# Side-chain swaps in a nanobody against retinol binding protein 7

The target is retinol binding protein 7 from Boreoeutheria.

Target sequence: MPADLSGTWNLVSSDNFEGYMLALGIDFATRKIAKLLKPQKVIEQNGDSFTIHTNSSLRNYLVKFKVGEEFDEDNKGLDNRKCKSLVTWDNDRLTCVQKGEKKNRGWTHWIEGDELHLEMFCEGQVCKQTFQRA

Starting nanobody, numbered sequentially along the chain rather than by an antibody scheme: EVQLVESGGGLVQPGGSLRLSCTTSTSSRIPSIMGWYRQAPGKQRELVASITAAGIAVYADSMKGRFTISRDNARNTVFLEMNNLTTEDTAVYYCNAKFLRSLYYGEEYWGQGTQVTVSS

Backbone model:
């Protein structure tokens, strides 16, 4: 049963974003600023085609992909590292593997009740974020 | 091609104040983040304060309360107001500007530094 992740989502909580950013090599000043941001995600889902916007007062960015189709990802919202990325459904969880310089890099989005959950991982770090529908 | 020009450093007595300024050479782009770093002799360069174009300021924990960062986007200038200075504040102060494409900055520029000396 593929989940419908579409909508406008506001950040409610974020655990270990610092560790994730450290694994990506984000500098200290930028990490202090980024932890103060409350981004909004806008997910547009049309079949297997996705556009995910991340909007904040620092900058806005987006990623576009089709489930099951490998794509080149620039990670423009994060560390600017190029990856060969693949998004697949794992039951009701939208799971991305990001192959490149950083090992064990990826993310998973899913819905529980009225919340959108996100796990982002890179090497030994896992960041957990929770969003509520706007 | 972007140059940062610092001013306002100098010699000051303990308890005194200084105001540093730094102007970027570009007129067509506003840095996403501007900031001040310092390096004392024998120490690593450390963050003093940073401020976004939207006015979100962050400070190193040891600087909070004595130093104030601000910026004038129209003039591409960042300021550091330093109060109640002590000899521990003696360092070269560097201006920094980031033009972000991501959280991992895409273009980063440093000034040449301005010496601040706190001595009686």
């Amino acid at each position: 049963m593929p989940a419908d992740l579409s909508g406008t989502w506001n950040l409610v909580s974020s655990d270990n974003f610092e560790g994730y950013m450290l694994a990506l090599g984000i500098d200290f000043a930028t990490r202090k600023i980024a932890k103060l941001l409350k981004p909004q995600k806008v997910i547009e889902q049309n079949g297997d085609s996705f556009t995910i916007h991340t909007n904040s007062s620092l900058r806005n960015y987006l990623v576009k992909f089709k489930v099951g189709e490998e794509f080149d990802e620039d990670n423009k919202g994060l560390d600017n590292r190029k990856c060969k990325s693949l998004v697949t459904w794992d039951n009701d969880r939208l799971t991305c593997v990001q192959k490149g310089e950083k090992k064990n890099r990826g993310w998973t989005h899913w819905i529980e009740g009225d919340e959108l959950h996100l796990e982002m991982f890179c090497e030994g770090q896992v960041c957990k974020q929770t969003f509520q529908r706007a | 091609e972007v140059q940062l020009v610092e001013s306002g450093g100098g010699l000051v007595q303990p308890g005194g104040s200084l105001r540093l300024s730094c102007t970027t050479s570009t007129s067509s782009r506003i840095p996403s983040i501007m900031g001040w770093y310092r390096q004392a002799p024998g120490k690593q360069r450390e963050l003093v304060a940073s401020i976004t174009a939207a006015g979100i300021a962050v400070y190193a924990d040891s600087m909070k309360g004595r130093f104030t960062i601000s910026r004038d986007n129209a003039r591409n200038t960042v300021f550091l107001e330093m109060n109640n200075l002590t000899t521990e504040d003696t360092a070269v102060y560097y201006c920094n500007a980031k033009f972000l494409r991501s959280l991992y900055y895409g273009e980063e520029y440093w000034g040449q530094g301005t010496q601040v000396t706190v001595s009686s």

Every structure here is predicted, and every binding outcome is computed from those models rather than measured.

## 1. K98V and Y104E

With these two CDR3 swaps, predicted binding is much weaker than for the starting design. The binder's Tyr104 originally rests against target Gly25, Ile26 and Asp79 and shares a backbone hydrogen bond with Leu78, while its Lys98 only grazes target Asp27 and Thr30. The mutant cannot be placed reliably, so its contacts are unknown. Trading an aromatic ring for an acid near target Asp79 is one plausible cost.

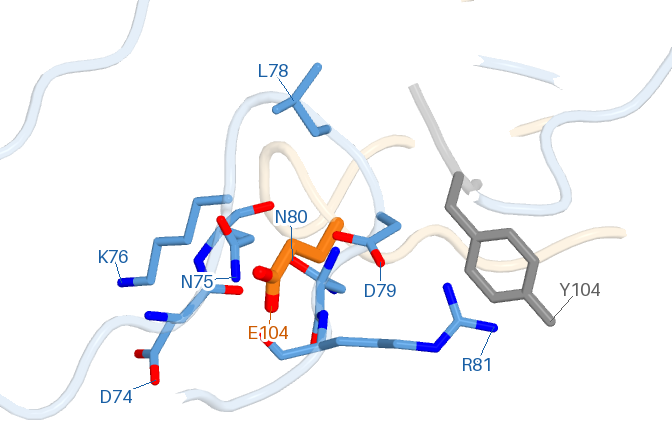
Y104E overlaid on the earlier pose near target Leu78, Asp79 and Asn80, with the old side chain gray, the new one orange and target residues blue. Here and below, any dashes link polar atoms that lie close in one sampled model; some don't hold up in repeat predictions, and the text doesn't count them.

## 2. S50I and R101Y

This mutant underperforms the starting design in silico by a wide margin. Before the swaps, binder Ser50 in CDR2 sits just within reach of target Ala29 and Ile33, and the backbone of binder Arg101 hydrogen-bonds to target Arg59. No dependable pose emerges afterward. A branched isoleucine may crowd the space that serine occupies, though either swap could be responsible.

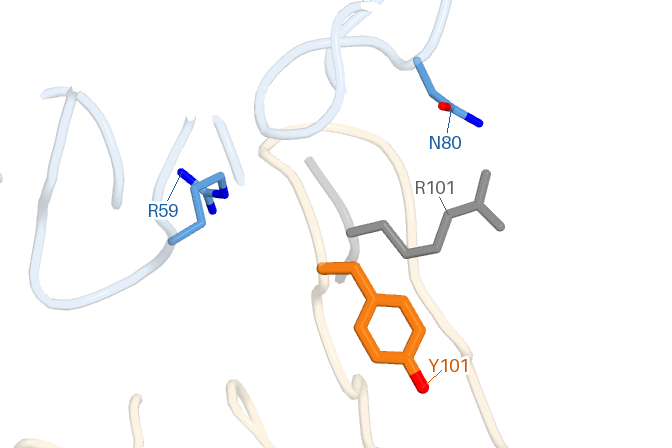
R101Y beside target Arg59 and Asn80.

## 3. T52I, L100S, L103F and Y104F

Predicted binding is weaker. In CDR2, binder Ile52 keeps threonine's contact with target Ile33 and adds Ser57, but CDR3 gives up a good deal. Binder Leu103 had nestled among target Ile26, Thr30, Ala34 and Leu78, with a backbone bond to Leu78; phenylalanine instead meets target Tyr61. Binder Phe104 holds no lasting contact.

The binder's Ser100 trades packing on target Leu58 for a hydrogen bond to Arg59, which binder Arg101 no longer bonds. The starting design remains the running best.

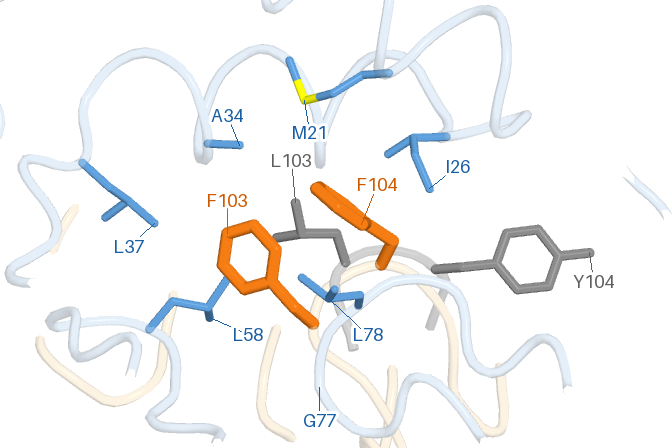
L103F and Y104F near target Ile26, Ala34, Leu58 and Leu78.

## 4. T52I, R101W, Y104R and Y105D

The mutant outperforms the starting design in silico and becomes the running best, with all four swaps kept. Binder Ile52 now lies against target Ile33, Ser57 and Leu58, and the binder's own Ile33, in CDR1, also reaches target Leu58. Replacing threonine's hydroxyl with hydrocarbon plausibly suits this greasy patch, although the same swap did not rescue mutant 3.

The CDR3 contacts do not explain the gain. Binder Trp101 loses the bond to target Arg59 and only brushes Leu58. Binder Arg104 gives up tyrosine's contacts and skims target Asn80, as does binder Asp105, where tyrosine had skimmed target Asp27. Binder Leu103 loses target Ile26, Thr30 and its backbone bond to Leu78.

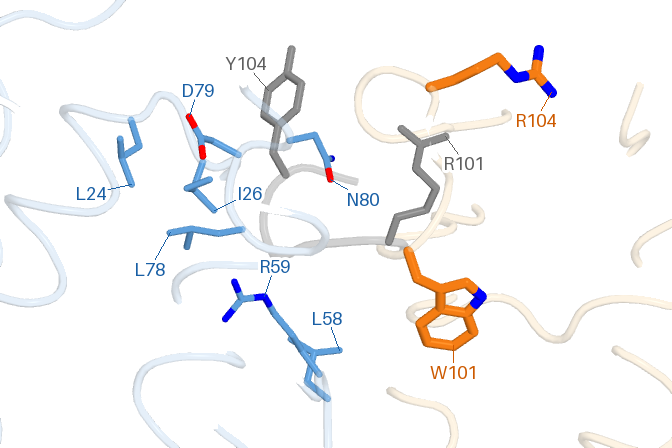
R101W and Y104R near target Leu58, Arg59, Asp79 and Asn80.

## 5. Y59W and E108D

Predicted binding is stronger again, and both swaps join the running best. In CDR2, binder Tyr59 has only a glancing contact with target Lys32, whereas Trp59 hydrogen-bonds to it through the binder's backbone. Because the ring does not make that bond, any benefit from tryptophan may be indirect, through how the strand sits. Binder position 108 in CDR3 has no persistent target contact with either acid.

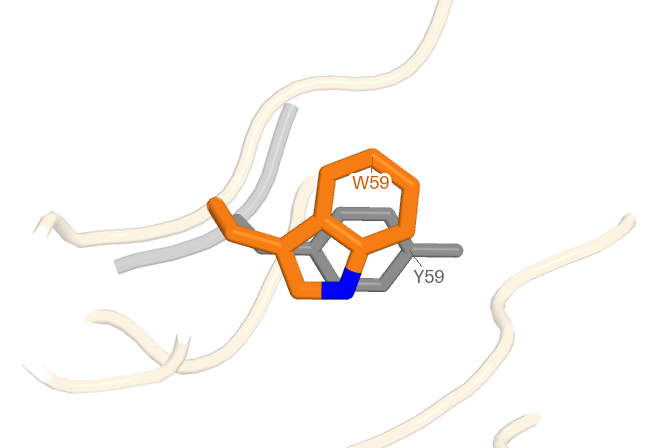
Y59W, with no target residue close enough to be drawn.

## 6. S32F, I52L, L100F and R104Y

These swaps make predicted binding far weaker. In the running best, binder Leu100 now rests on target Gly77 and bonds through its backbone to Asn80. Binder Arg104 lies along target Asp79 and hydrogen-bonds to its backbone, despite the like charge of target Arg81 nearby. Binder Ile52 covers the hydrophobic patch, and binder Ser32 in CDR1 grazes target Leu58. The mutant has no trustworthy pose, so the loss cannot be traced to one site.

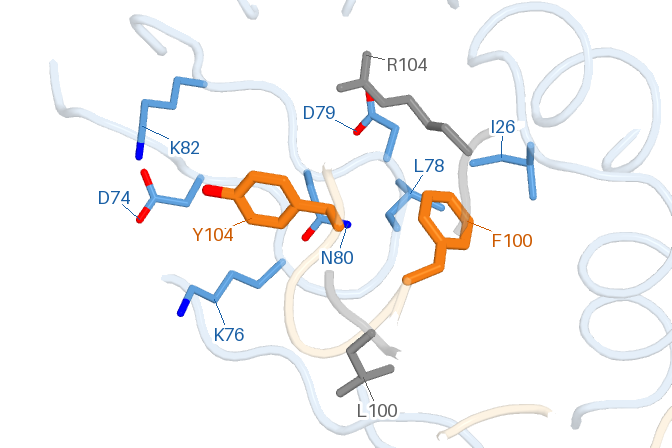
R104Y and L100F overlaid on the earlier pose near target Leu78, Asp79 and Asn80.

## 7. S50F and I52L

In silico, this CDR2 pair badly underperforms the running best, and no reliable complex forms. Phenylalanine is much larger than binder Ser50, which already borders target Ala29 and Ile33. Leucine matches binder Ile52 in size but branches farther from the backbone, which could alter the fit against target Ile33, Ser57 and Leu58.

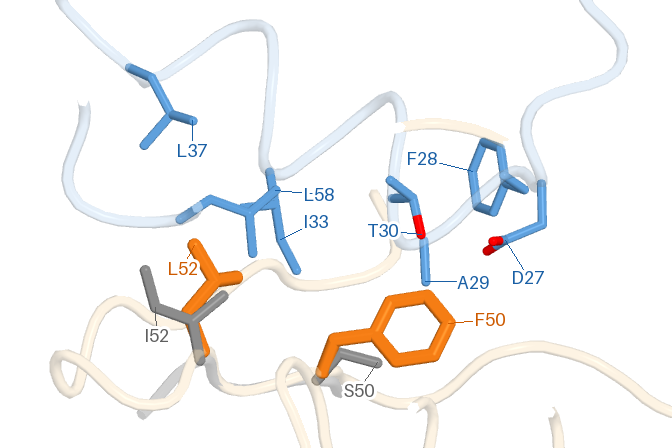
I52L and S50F overlaid on the earlier pose near target Ala29, Thr30, Ile33 and Leu58.

## 8. L103G and R104Q

The result is weaker predicted binding. Binder Leu103 had touched target Gly77 and shared a backbone hydrogen bond with Asp27; glycine merely brushes target Lys76. Binder Gln104 loses arginine's hold on target Asp79 and only skims Lys76 and Asn80. Binder Leu100 gains target Leu58, but that apparently does not compensate. Glycine removes a packing surface and adds flexibility, both of which could loosen CDR3.

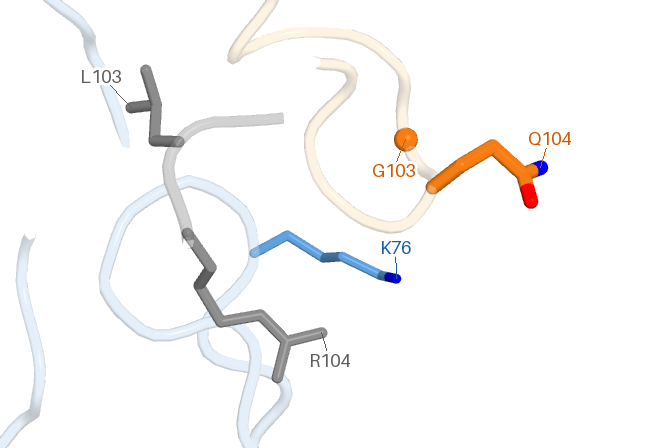
R104Q and L103G near target Lys76, with the old binder overlaid on the new pose.

## 9. S50F and R104K

Predicted binding is much weaker, with no credible pose to inspect. Lysine keeps the charge of binder Arg104 but lacks the flat, multi-donor group that can serve it beside target Asp79. The other swap again puts a ring at binder position 50, next to target Ala29 and Ile33. All three mutants with a bulky residue there have lost their pose, which suggests limited room, though each carries a second swap.

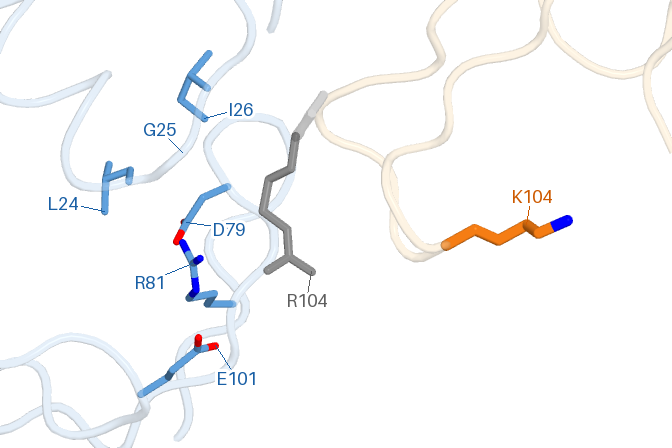
R104K overlaid on the earlier pose near target Gly25, Asp79 and Arg81.

## 10. L100E and L103F

This mutant outperforms the running best in silico and takes its place. Binder Phe103 keeps leucine's backbone bond to target Asp27 and its contact with Gly77, and extends to Thr30 and Leu58. The broader ring plausibly bridges the target's helix and neighboring loops. Binder Glu100 replaces leucine's Gly77 packing and Asn80 bond with a backbone-to-backbone bond to target Gly77. Binder Val58 loses target Leu36.

L103F also appears in mutant 3, where it sits elsewhere and the design loses ground, so its value probably depends on the surrounding loop.

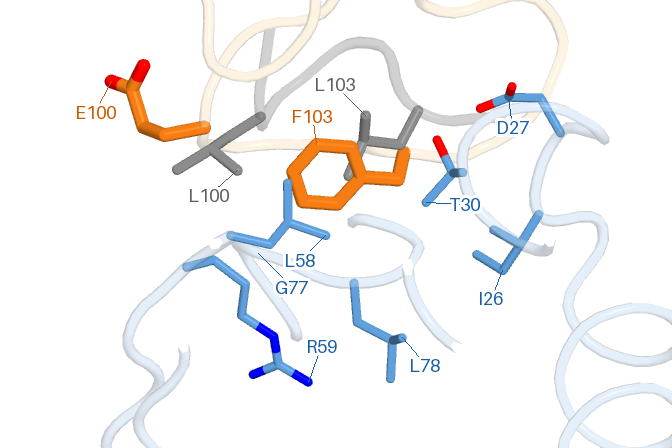
L103F and L100E near target Asp27, Thr30, Leu58 and Gly77.

## 11. W101R and F103L

Restoring these two starting residues leaves predicted binding far weaker. Binder Leu103 touches target Thr30 and Leu78 but loses phenylalanine's contacts with Leu58, Gly77 and Asp27. Binder position 101 stays marginal, brushing target Gly77 instead of Lys76 and Asn80.

The damage spreads along CDR3: binder Lys98 stops packing against target Asp27, and binder Glu100 and Asp105 lose their backbone bonds to target Gly77 and Gly25, respectively. These contacts seem to depend on one shared loop shape.

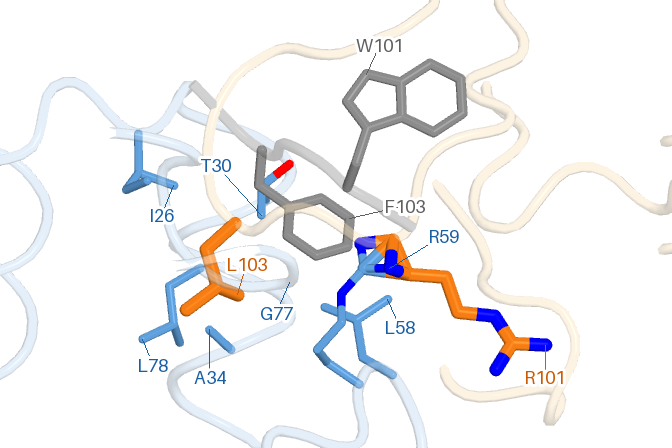
F103L and W101R near target Thr30, Leu58, Gly77 and Leu78.

## 12. S102F and R104D

The mutant underperforms heavily in silico. Binder Arg104 had lain against target Gly25, Asp79 and Arg81. Aspartate removes the like-charge pairing with Arg81, but it is short, could be repelled by Asp79 and keeps no stable contact. Binder position 102 stays unengaged as either residue. The nanobody shifts, binder Glu100 and Phe103 lose their backbone bonds, and Phe103 leaves target Thr30.

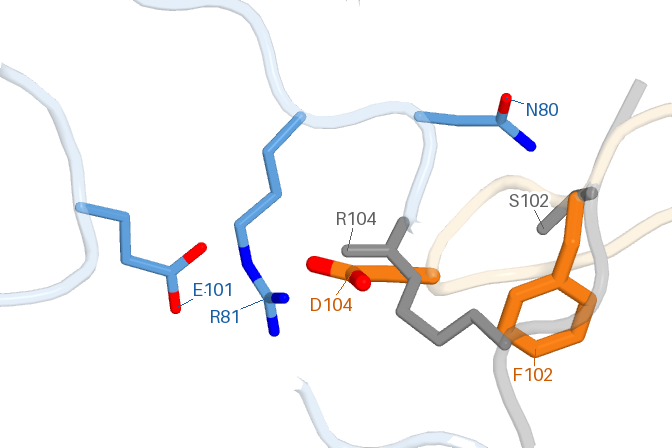
R104D and S102F near target Asn80, Arg81 and Glu101, with the old binder overlaid on the new pose.

## 13. I33L, S50A, S102A and E107Y

Here predicted binding is weaker than for the running best. Binder Leu33 retains isoleucine's contacts with target Thr30 and Ile33 but trades Leu58 for Ala29. Binder Ala50 grazes only target Ala29, no longer Ile33, and binder positions 102 and 107 remain free of steady contacts.

Elsewhere, binder Glu100 loses its bond to target Gly77, and binder Asp105 comes close to the like-charged target Asp27. Both changes could add to the cost of the reduced Leu58 packing.

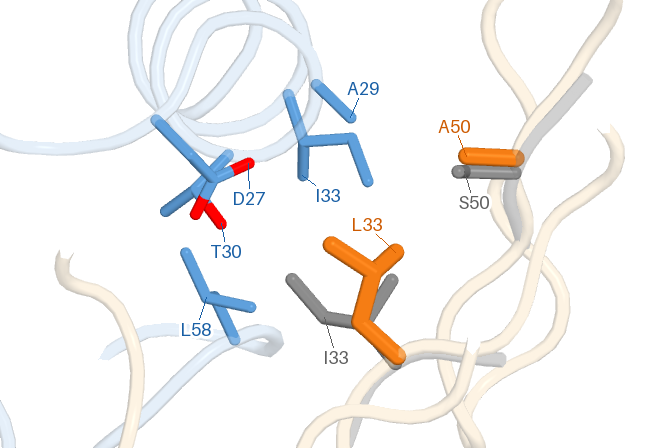
I33L and S50A near target Ala29, Thr30, Ile33 and Leu58.

## 14. I52T, W101E, F103L and D105Y

Predicted binding is substantially weaker. Binder Thr52 keeps target Ile33 and Leu58 but loses Ser57. Binder Leu103 abandons phenylalanine's contacts for target Arg59 and Leu78. Binder Asp105 had bonded to the backbone of target Gly25 and rested against Asp27, whereas tyrosine only grazes them.

Binder Glu101 gains a backbone bond to target Asn80, which tryptophan merely brushed, but binder Glu100 loses its bond to target Gly77. One new bond appears a poor exchange for so many anchors.

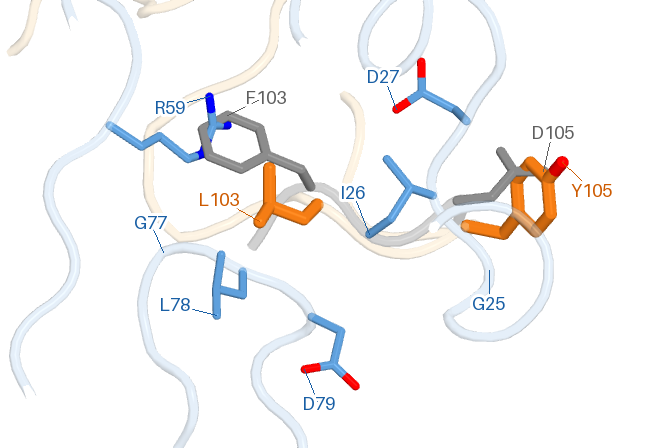
F103L and D105Y near target Gly25, Asp27, Arg59 and Leu78.

## 15. S102N, F103E, R104Y and D105Y

This reworked CDR3 strongly underperforms in silico. Binder Glu103 and Tyr104 give up their predecessors' packing and only skim target Asn80, while binder Asn102, like serine, finds no steady partner. A charged glutamate is probably a poor substitute for a ring against target Leu58.

The pose moves, and binder Tyr105 trades aspartate's contacts for packing on target Ile26, Leu78, Asp79 and Asn80 and a hydrogen bond to Thr30. Meanwhile binder Lys98 loses its packing on target Asp27, and binder Glu100 its bond to target Gly77. One well-connected residue can evidently accompany a poorer interface.

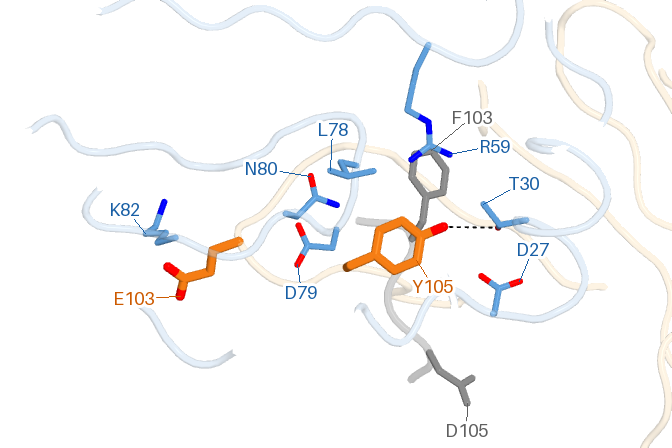
D105Y and F103E near target Thr30, Leu78, Asp79 and Asn80, with the old binder overlaid on the new pose.

## 16. I33T and K98S

With this pair, predicted binding is far weaker and the pose is unresolved. In the running best, binder Ile33 fits against target Thr30, Ile33 and Leu58, and binder Lys98 forms a salt bridge with target Asp27. Threonine offers less hydrophobic surface, and serine has neither lysine's reach nor its charge, so either loss could matter.

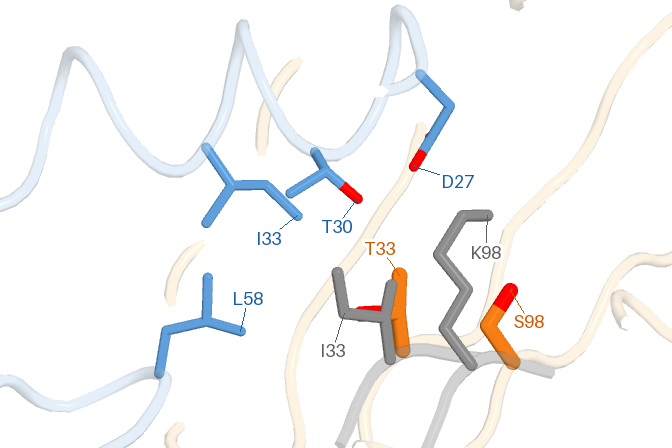
I33T and K98S near target Asp27, Thr30, Ile33 and Leu58.

## 17. F103M and R104Q

The mutant underperforms the running best in silico by a large margin. Binder Met103 loses phenylalanine's contacts and just grazes target Gly25, while binder Gln104 keeps none of arginine's. Binder Lys98 loses its Asp27 packing on the target, and binder Glu100 and Asp105 lose their backbone bonds. Methionine is hydrophobic but flexible, so this site may call for a ring's shape as well.

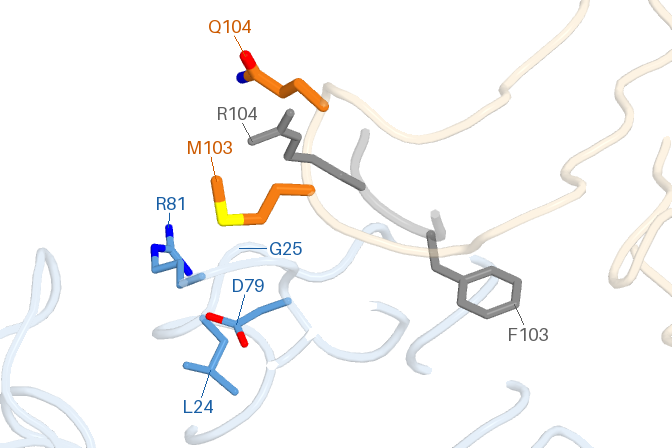
F103M and R104Q near target Gly25, Asp79 and Arg81, with the old binder overlaid on the new pose.

## The overall best and what the target wants

Mutant 10 is the best design, with a confidently modelled interface and much stronger predicted binding than the start. It carries T52I, Y59W, L100E, R101W, L103F, Y104R, Y105D and E108D.

Final sequence: EVQLVESGGGLVQPGGSLRLSCTTSTSSRIPSIMGWYRQAPGKQRELVASIIAAGIAVWADSMKGRFTISRDNARNTVFLEMNNLTTEDTAVYYCNAKFEWSFRDGEDYWGQGTQVTVSS

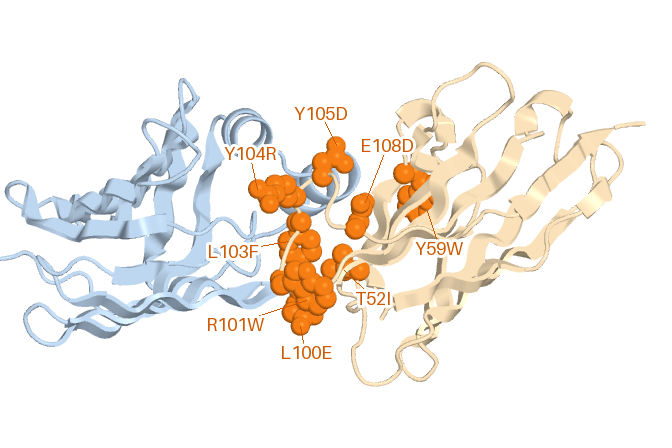
The whole final complex, with the target pale blue, the binder pale orange and side chains that differ from the start as orange spheres.

The predictions favor hydrophobic cover for the target's helix and nearby Leu58. Isoleucines at binder positions 33 and 52 share target Ile33 and Leu58, binder Leu47 covers target Phe28 and Ala29, and binder Val58 meets target Lys32 and Ile33. Two salt bridges complement this packing: binder Lys98 with target Asp27, and framework Asp61 with target Lys32.

In CDR3, the models favor phenylalanine at 103, spanning target Thr30, Leu58 and Gly77, and a long arginine at 104 along target Gly25, Asp79 and Arg81. They also favor a loop shape that lets binder Glu100, Phe103 and Asp105 bond backbone to backbone with target Gly77, Asp27 and Gly25, respectively.

The predictions discourage bulk at binder position 50, acids at 103 or 104, shortening Lys98, and even similar-looking replacements for the two isoleucines or Phe103. Since every mutant combines swaps, these preferences are inferences from recurring patterns, and no single swap is proven to cause its outcome.